Scientist: What surface does this antibody Fv cover on its target, a bacterial methylated-DNA-[protein]-cysteine S-methyltransferase DNA binding domain-containing protein?

The target sequence: MSIESSPVPLNKTARIEAIIALIPAGRVVSYGQVADLAGLPGRARLVGKVLRETDKVLPWHRVLGAAGTISLPKGSPSFAEQTGRLQREGVVVIGGRVRMKEWQWQPDLAELLFLLPF

The starting heavy chain (HC) and light chain (LC): VH: EVQLLESGGGLVQPGGSLRLSCAASGFISRRAAMSWVRQAPGKGLEWVSSINRDGDFTYYADSVKGRFTISRDNSKNTLYLQMNSLRAEDTAVYYCARSLDTPPLDDEGMEVWGQGTTVTVSS VL: QAVLTQPASLSASPGASASLTCTLRSGINVGDEIIYWYQQKPGSPPQYLLRYYSDSNKQQGSGVPSRFSGSKDASANAGILLISGLQSEDEADYYCMIFHNTAFVFGGGTKLTVL

The two are predicted to dock like this:
């Protein structure tokens, strides 16, 4: 165990940001999955808040609702942007929805723990 | 608060070109989507073009596709509109508009407007 | 058919309410759309008033009085701008706007006269 990483496990924002930064191109996660991977089970709404407020450049377009839904209003420019970014990565988007069975990121947990500073 | 100032308007002959600029100043906590909207004399508002926060998604009205190019330089907080093959019907006041300084998952509308710059296309 | 249709003019008395409509073309569901509203006085640039998607997803422009509010009439497939307690300074052109099919589209505008 790294002594340095243990003293500051409380920064929930940084943990969520670190998980999101690691989502590979062409894969998607749910808000709940991000929260689970960040060690914050049940905090899906916090993930949404972090994405709205972060000043970091993150692959926000890879984060979806649990059913694989784009959570933005269908008539919004942001909906079109999220759809377009996913499509550029080869992700199939139909009716504002991604089939999570086919596209969900399934990280190797041991490998993930090696990459995370927490 | 963000302030927008357009420049580069003027008188140009049909077939000519102009480049409009829009400088953003004031408190700018993050990049936001930006747009050009024009208004011909005595007429309503007509959207011309938009560009997203990062500059990799651009949108154009059918009336300007192939003739106008929107771009941005985020290091200078400046929006551009390169206008080529100008026609008399392009005569208008051109407004720069910007979404509020919000996270990328929020709306990217037109909440802040500049004063406009006038383009006149006449022989 | 135009994407957005607004009546060209509307008159109302000081102190009364004005209900400005923005009707979407058949095939575009108002429930899916964010409706933006702008005010423009002669010789001035447009000013953002508000946007409305739903009661839980709406925004009032900075400094815009609460007597301006947005809503939707689903049966008419229309966005609504309500201006209550009309004042002479509310006399202006009013535009609605949506994002549709990769484009922003403005309505033709309504000239509001306060008599």
């Amino acid at each position: 165990m790294s002594i340095e990483s243990s003293p500051v496990p409380l920064n929930k924002t940084a943990r969520i940001e670190a998980i999101i930064a690691l989502i590979p191109a062409g894969r998607v996660v749910s808000y709940g999955q991000v929260a689970d991977l960040a060690g914050l089970p049940g905090r899906a709404r916090l993930v949404g808040k972090v994405l709205r407020e972060t000043d970091k450049v993150l692959p926000w377009h890879r984060v979806l609702g649990a059913a694989g839904t784009i959570s933005l209003p269908k008539g919004s420019p942001s909906f079109a942007e999220q759809t377009g970014r996913l499509q550029r990565e080869g992700v199939v988007v139909i009716g504002g929805r991604v089939r999570m069975k086919e596209w969900q990121w399934q990280p190797d947990l041991a490998e993930l723990l090696f990459l995370l500073p927490f | 608060e963000v302030q927008l100032l357009e420049s580069g308007g003027g008188l140009v002959q049909p077939g000519g070109s102009l480049r409009l600029s829009c400088a953003a100043s004031g408190f700018i906590s993050r990049r936001a989507a930006m747009s050009w909207v024009r208004q011909a004399p005595g007429k309503g508002l007509e959207w011309v073009s938009s560009i997203n926060r990062d500059g990799d998604f651009t949108y154009y009205a059918d009336s300007v596709k192939g003739r106008f190019t929107i771009s941005r330089d985020n290091s200078k907080n400046t929006l551009y509109l390169q206008m080529n093959s100008l026609r008399a019907e392009d005569t208008a006041v051109y407004y720069c508009a910007r979404s509020l300084d919000t996270p990328p998952l929020d709306d990217e509308g037109m909440e802040v407007w500049g004063q406009g710059t006038t383009v006149t296309v006449s022989s | 058919q135009a994407v957005l249709t607004q009546p060209a003019s509307l008159s109302a008395s000081p102190g009364a309410s004005a209900s400005l409509t923005c009707t979407l073309r058949s095939g575009i569901n108002v429930g899916d759309e964010i409706i933006y509203w702008y005010q423009q006085k002669p010789g001035s640039p447009p000013q953002y008033l508000l946007r409305y998607y739903s009661d839980s997803n709406k925004q009032q422009g900075s400094g815009v009085p609460s007597r301006f509010s947005g809503s939707k009439d689903a049966s008419a497939n229309a966005g609504i701008l309500l201006i209550s307690g009309l004042q002479s300074e509310d006399e202006a052109d009013y535009y609605c706007m949506i994002f549709h099919n990769t484009a922003f589209v403005f309505g033709g505008g309504t000239k509001l006269t306060v008599l």

Colleague: A patch of helices and loops. The LC meets the target stretch from Pro73 to Pro77, HC CDR3 reaches Leu51, Arg52 and Trp60, and HC CDR2 faces the charged helix bearing Glu81, Arg85 and Arg88. Binder residues carry HC or LC, and numbering is sequential along each chain. The structures, and whether a substitution strengthens, weakens or maintains binding, are computed rather than measured.

Scientist: Does LC p.Phe99Ser make this a better binder?

Colleague: No, it is predicted to be worse. In CDR3, LC Phe99 rests against target Ser76 and Pro77. The variant has no reliable pose, but serine is probably too small to replace that ring.

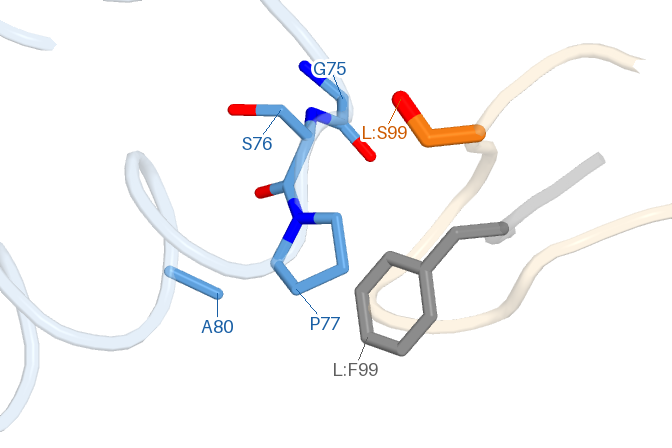
LC p.Phe99Ser, with the old side chain gray, the new one orange, and target Gly75, Ser76, Pro77 and Ala80 blue. Dashes in these pictures mark polar contacts in a single prediction; some don't hold up in repeat predictions, and the text doesn't count them.

Scientist: Good or bad for binding: HC p.Asp107Arg?

Colleague: Neither, by prediction. This CDR3 aspartate has no steady partner, and arginine only grazes target Ser78, which may be why reversing the charge matters so little.

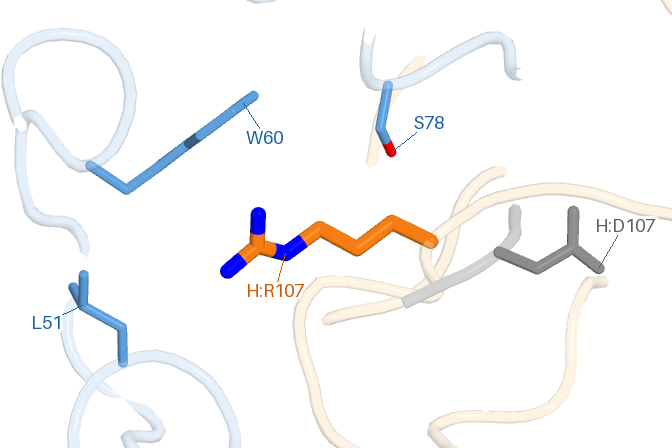
HC p.Asp107Arg near target Leu51, Trp60 and Ser78, with the old binder laid onto the new pose.

Scientist: Rank HC p.Arg53Ile against the reference, our best design so far. Which binds more strongly?

Colleague: Neither; they are modelled as equivalent. The CDR2 arginine merely brushes target Trp60 and isoleucine makes no lasting contact, so there seems little to lose.

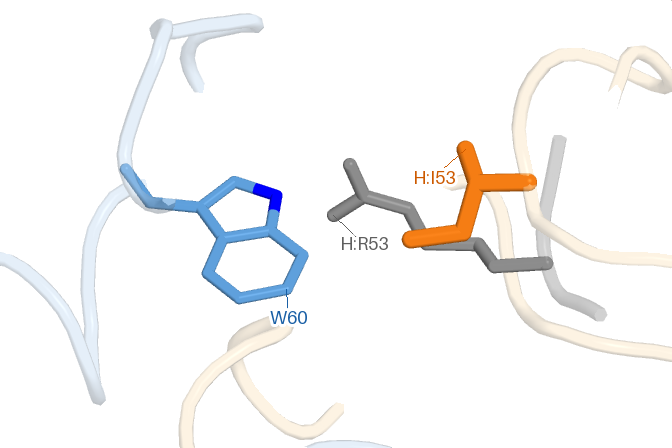
HC p.Arg53Ile beside target Trp60.

Scientist: Does HC p.Pro103Asp improve the binder?

Colleague: No, predicted binding weakens. The CDR3 proline lies against target Arg52. Aspartate might seem a natural partner for arginine, but the variant has no dependable pose, leaving the cause unclear.

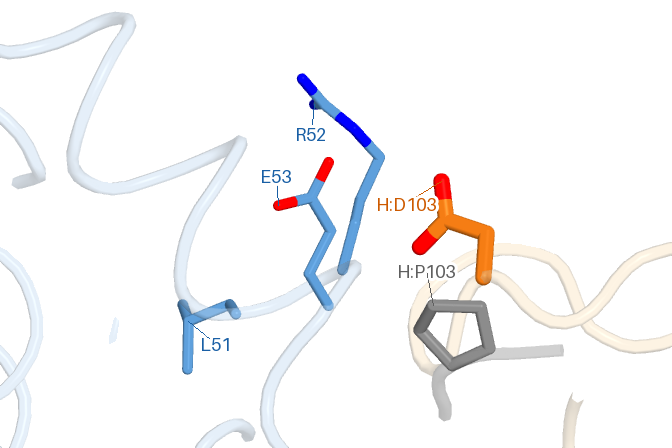
HC p.Pro103Asp with target Leu51, Arg52 and Glu53.

Scientist: Is HC p.Arg30Tyr good or bad for binding?

Colleague: Bad, as computed. This CDR1 arginine only skims target Glu53 and Asp55. Losing a positive charge near those acids may matter, though the variant's pose is uncertain.

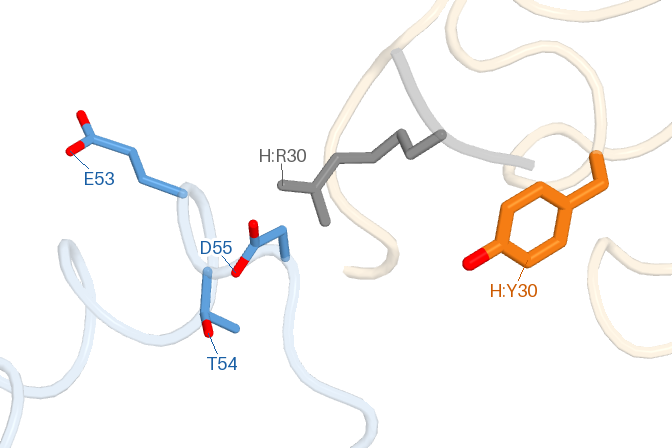
HC p.Arg30Tyr laid onto the earlier pose, near target Glu53, Thr54 and Asp55.

Scientist: Which binds more strongly, LC p.Phe99Glu or the reference?

Colleague: The reference, by a wide predicted margin. No trustworthy pose emerges, but a carboxylate presumably pays a desolvation cost where the ring covers target Ser76 and Pro77.

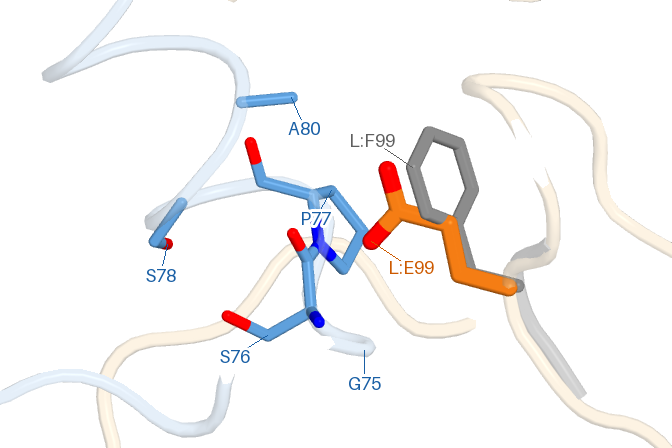
LC p.Phe99Glu laid onto the earlier pose, near target Gly75, Ser76 and Pro77.

Scientist: Does HC p.Pro103Ser make a better binder?

Colleague: Yes, a far better one by prediction, and it becomes the reference. Serine keeps proline's contact with target Arg52, and HC Leu105 now reaches that arginine too. A small, neutral residue without proline's backbone constraint may let the loop settle more favorably.

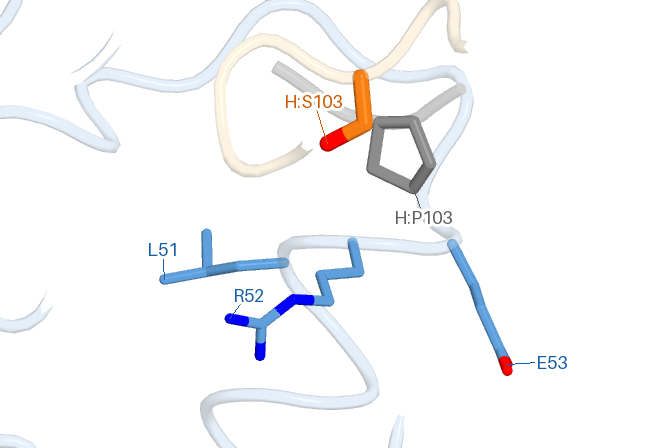
HC p.Pro103Ser with target Leu51, Arg52 and Glu53.

Scientist: On that background, is HC p.Leu105Met good or bad?

Colleague: Neither, in the predictions, so leucine stays. Methionine gives up target Arg52 but still lies against Leu51 and Trp60. Either hydrophobic side chain seems to suit this patch.

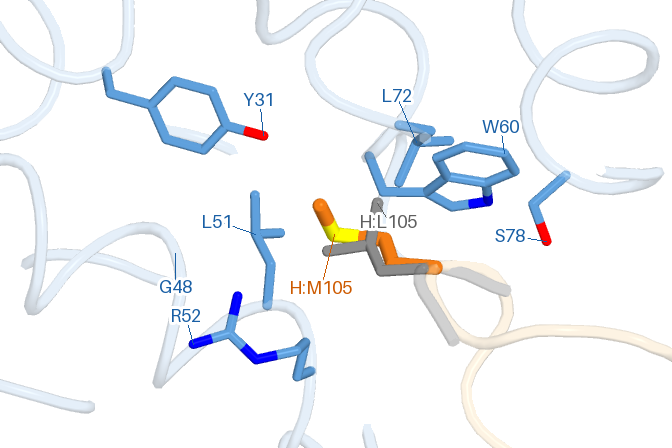
HC p.Leu105Met among target Leu51, Arg52, Trp60 and Leu72.

Scientist: How does HC p.Pro104Val rank against the reference?

Colleague: The reference is expected to bind more strongly. Valine retains this CDR3 proline's contact with target Trp60 but loses its backbone hydrogen bond to Ser78. Proline may help shape the loop here.

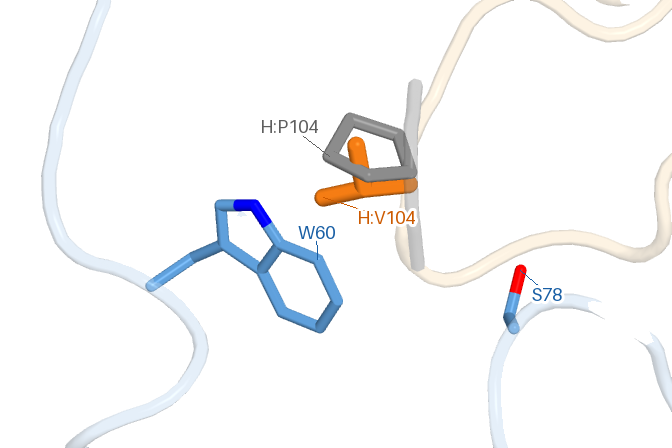
HC p.Pro104Val beside target Trp60 and Ser78.

Scientist: Does LC p.Phe104Arg give a better binder?

Colleague: No, a far worse one is predicted. This CDR3 phenylalanine sits against target Pro77, which arginine hardly reaches. An aromatic face likely suits proline's nonpolar ring much better than a flexible, charged chain.

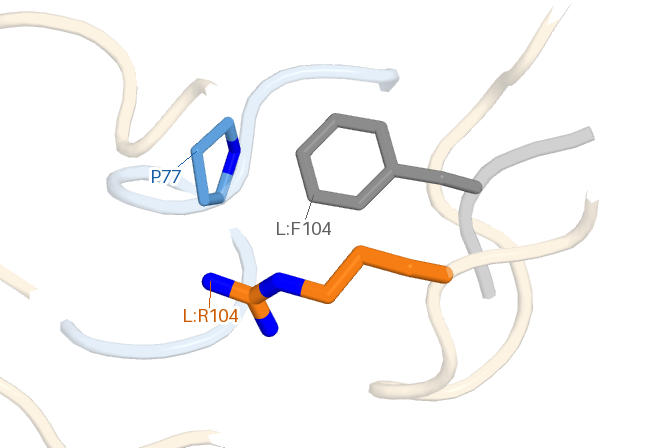
LC p.Phe104Arg beside target Pro77.

Scientist: Good or bad for binding: HC p.Leu105Arg?

Colleague: Bad, as modelled. Arginine keeps target Leu51 and Trp60 and adds a hydrogen bond to Tyr31, but loses Arg52. Placing a positive charge on a hydrophobic patch near another arginine may cost more than the bond returns.

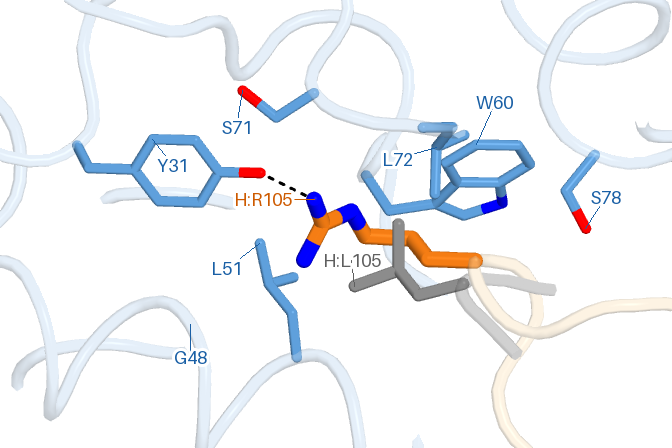
HC p.Leu105Arg among target Tyr31, Leu51 and Trp60.

Scientist: Rank HC p.Phe57Asp against the reference.

Colleague: The reference is predicted to bind far more strongly. The CDR2 phenylalanine lies along the target helix, over Glu81, Gly84, Arg85 and Arg88. Aspartate forfeits that packing and puts a negative charge near Glu81, although HC Asp56 no longer sits close to that acid. Lost coverage and repulsion could both contribute.

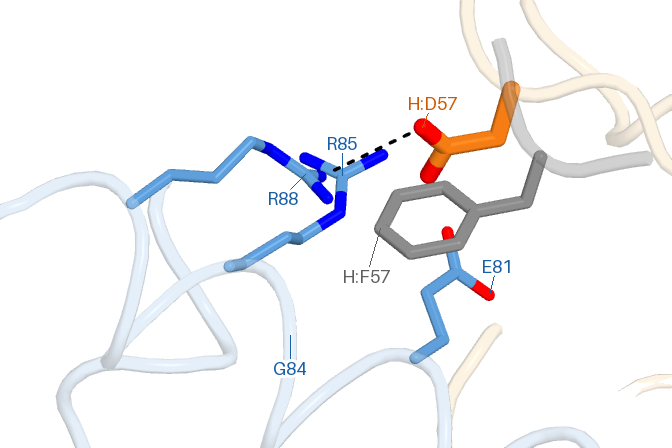
HC p.Phe57Asp with target Glu81, Gly84, Arg85 and Arg88.

Scientist: Does HC p.Asp106Gly improve the binder?

Colleague: Yes, computed binding improves, and this is the new reference. Glycine loses the salt bridge to target Arg52 but keeps the backbone hydrogen bond to Ser78. HC Tyr59 gains a hydrogen bond to target Glu81, and HC Asp56 no longer crowds that acid. Meanwhile HC Pro104 loses its bond to Ser78, and HC Leu105 its contact with Leu51. Glycine's flexibility may permit a better overall fit despite those losses.

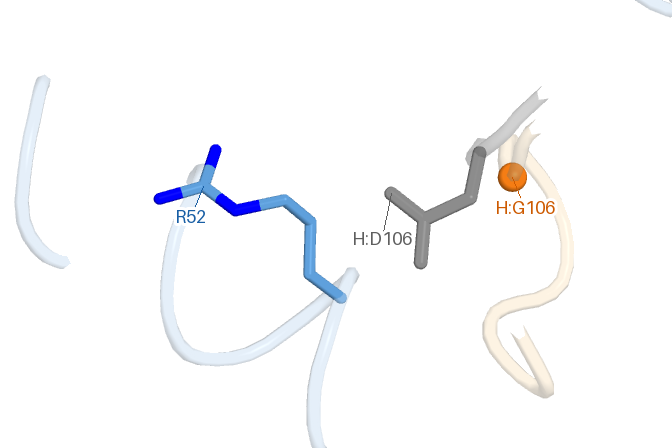
HC p.Asp106Gly beside target Arg52.

Scientist: Is HC p.Glu108Trp good or bad for binding?

Colleague: Good, by prediction, so it joins the reference. The CDR3 glutamate touches target Pro77 but sits near the like-charged Glu81. Tryptophan keeps Pro77, removes that likely repulsion and hydrogen-bonds to Ser78. Elsewhere, HC Arg31 gains a hydrogen bond to the target backbone at Asp55, as does HC Arg53 at Thr54 and Lys56. HC Asp54 and HC Asp56 lose salt bridges to Arg85 and Arg88 respectively, and HC Asn52 stops packing against Glu81.

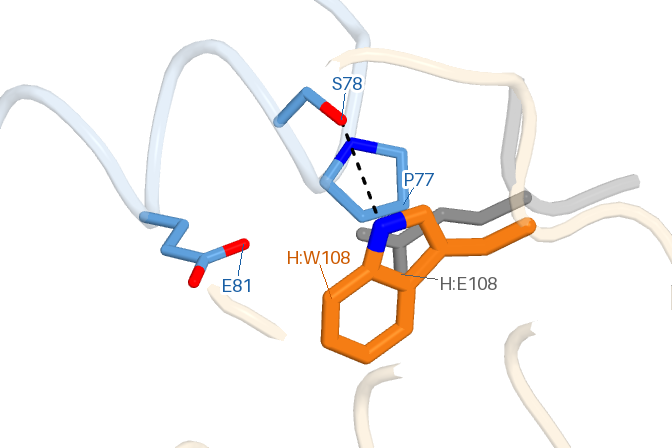
HC p.Glu108Trp with target Pro77, Ser78 and Glu81.

Scientist: Which binds more strongly, LC p.Phe99Tyr or this reference?

Colleague: The reference, and the computed gap is large. Tyrosine keeps target Ser76 and Pro77 while exchanging Gly75 for Ala80. Despite some added HC packing, HC Arg53, HC Tyr59 and HC Ser103 lose hydrogen bonds to the target backbone. Accommodating the hydroxyl may shift the whole interface.

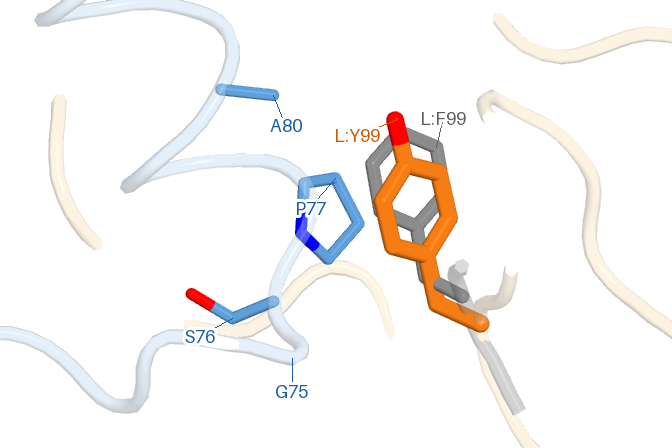
LC p.Phe99Tyr with target Gly75, Ser76, Pro77 and Ala80.

Scientist: Does HC p.Asn52Thr make a better binder?

Colleague: No, it is modelled as much worse. The CDR2 asparagine hydrogen-bonds to target Glu81, whereas threonine only leans on it. Packing grows elsewhere, but HC Arg53 loses its bonds to the backbone of target Thr54 and Lys56. The shorter, branched side chain probably cannot reproduce the amide's geometry.

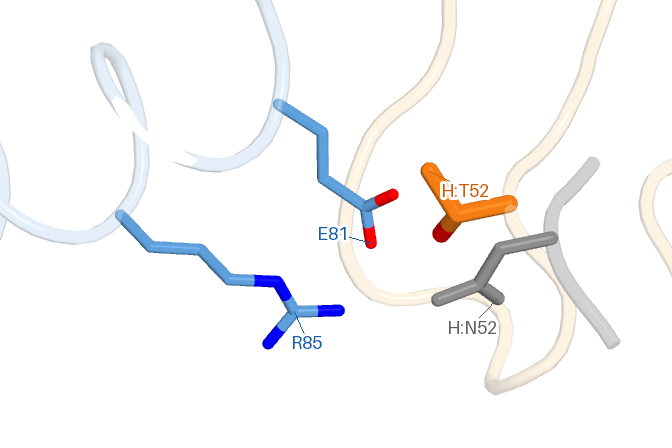
HC p.Asn52Thr near target Glu81 and Arg85.

Scientist: Good or bad for binding: LC p.Phe99Asn?

Colleague: Very bad, according to the prediction. Asparagine retains target Pro77 but leaves Gly75 and Ser76. HC Pro104 gains contact with target Trp60, yet HC Tyr59 loses its hold on Pro77 and the Glu81 backbone. The phenyl ring may help seat both chains.

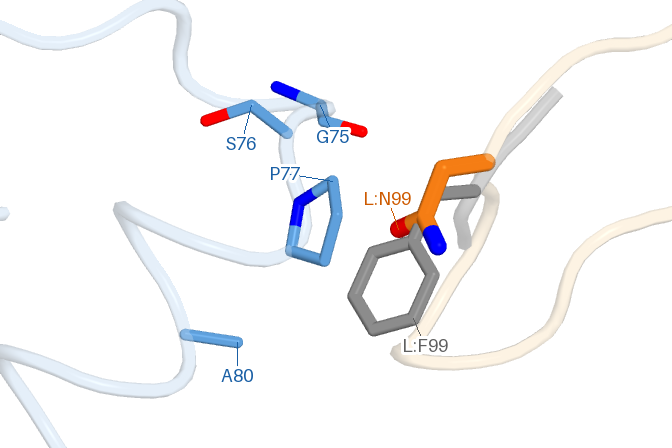
LC p.Phe99Asn with target Gly75, Ser76, Pro77 and Ala80.

Scientist: Which design ranks best overall?

Colleague: HC p.Pro103Ser + p.Asp106Gly + p.Glu108Trp with the starting LC, predicted to bind far better than the starting design, with a confidently modelled interface.

Its sequences: VH: EVQLLESGGGLVQPGGSLRLSCAASGFISRRAAMSWVRQAPGKGLEWVSSINRDGDFTYYADSVKGRFTISRDNSKNTLYLQMNSLRAEDTAVYYCARSLDTSPLGDWGMEVWGQGTTVTVSS VL: QAVLTQPASLSASPGASASLTCTLRSGINVGDEIIYWYQQKPGSPPQYLLRYYSDSNKQQGSGVPSRFSGSKDASANAGILLISGLQSEDEADYYCMIFHNTAFVFGGGTKLTVL

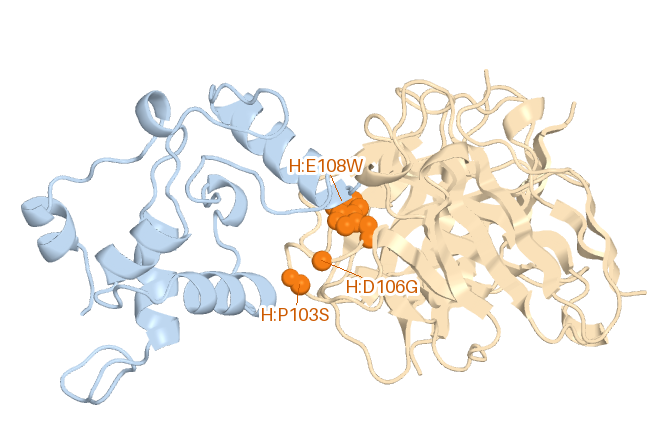
The whole final complex, target pale blue and binder pale orange, with HC p.Pro103Ser + p.Asp106Gly + p.Glu108Trp as orange spheres.

Scientist: So what does this target want from a binder?

Colleague: The predictions favor aromatic rings around target Pro77, from LC Phe99, LC Phe104 and HC Trp108, with HC Phe57 along the charged helix and the HC Asn52 amide bonding to Glu81. In HC CDR3 they favor serine at 103, proline at 104, glycine at 106, and leucine or methionine at 105 against target Leu51 and Trp60.

They disfavor acids at HC 57 and HC 108, both near target Glu81, as well as aspartate at HC 103, tyrosine at HC 30, and arginine at the hydrophobic contacts HC 105 and LC 104. At LC 99, every replacement tried lowers predicted binding, even the closely related tyrosine.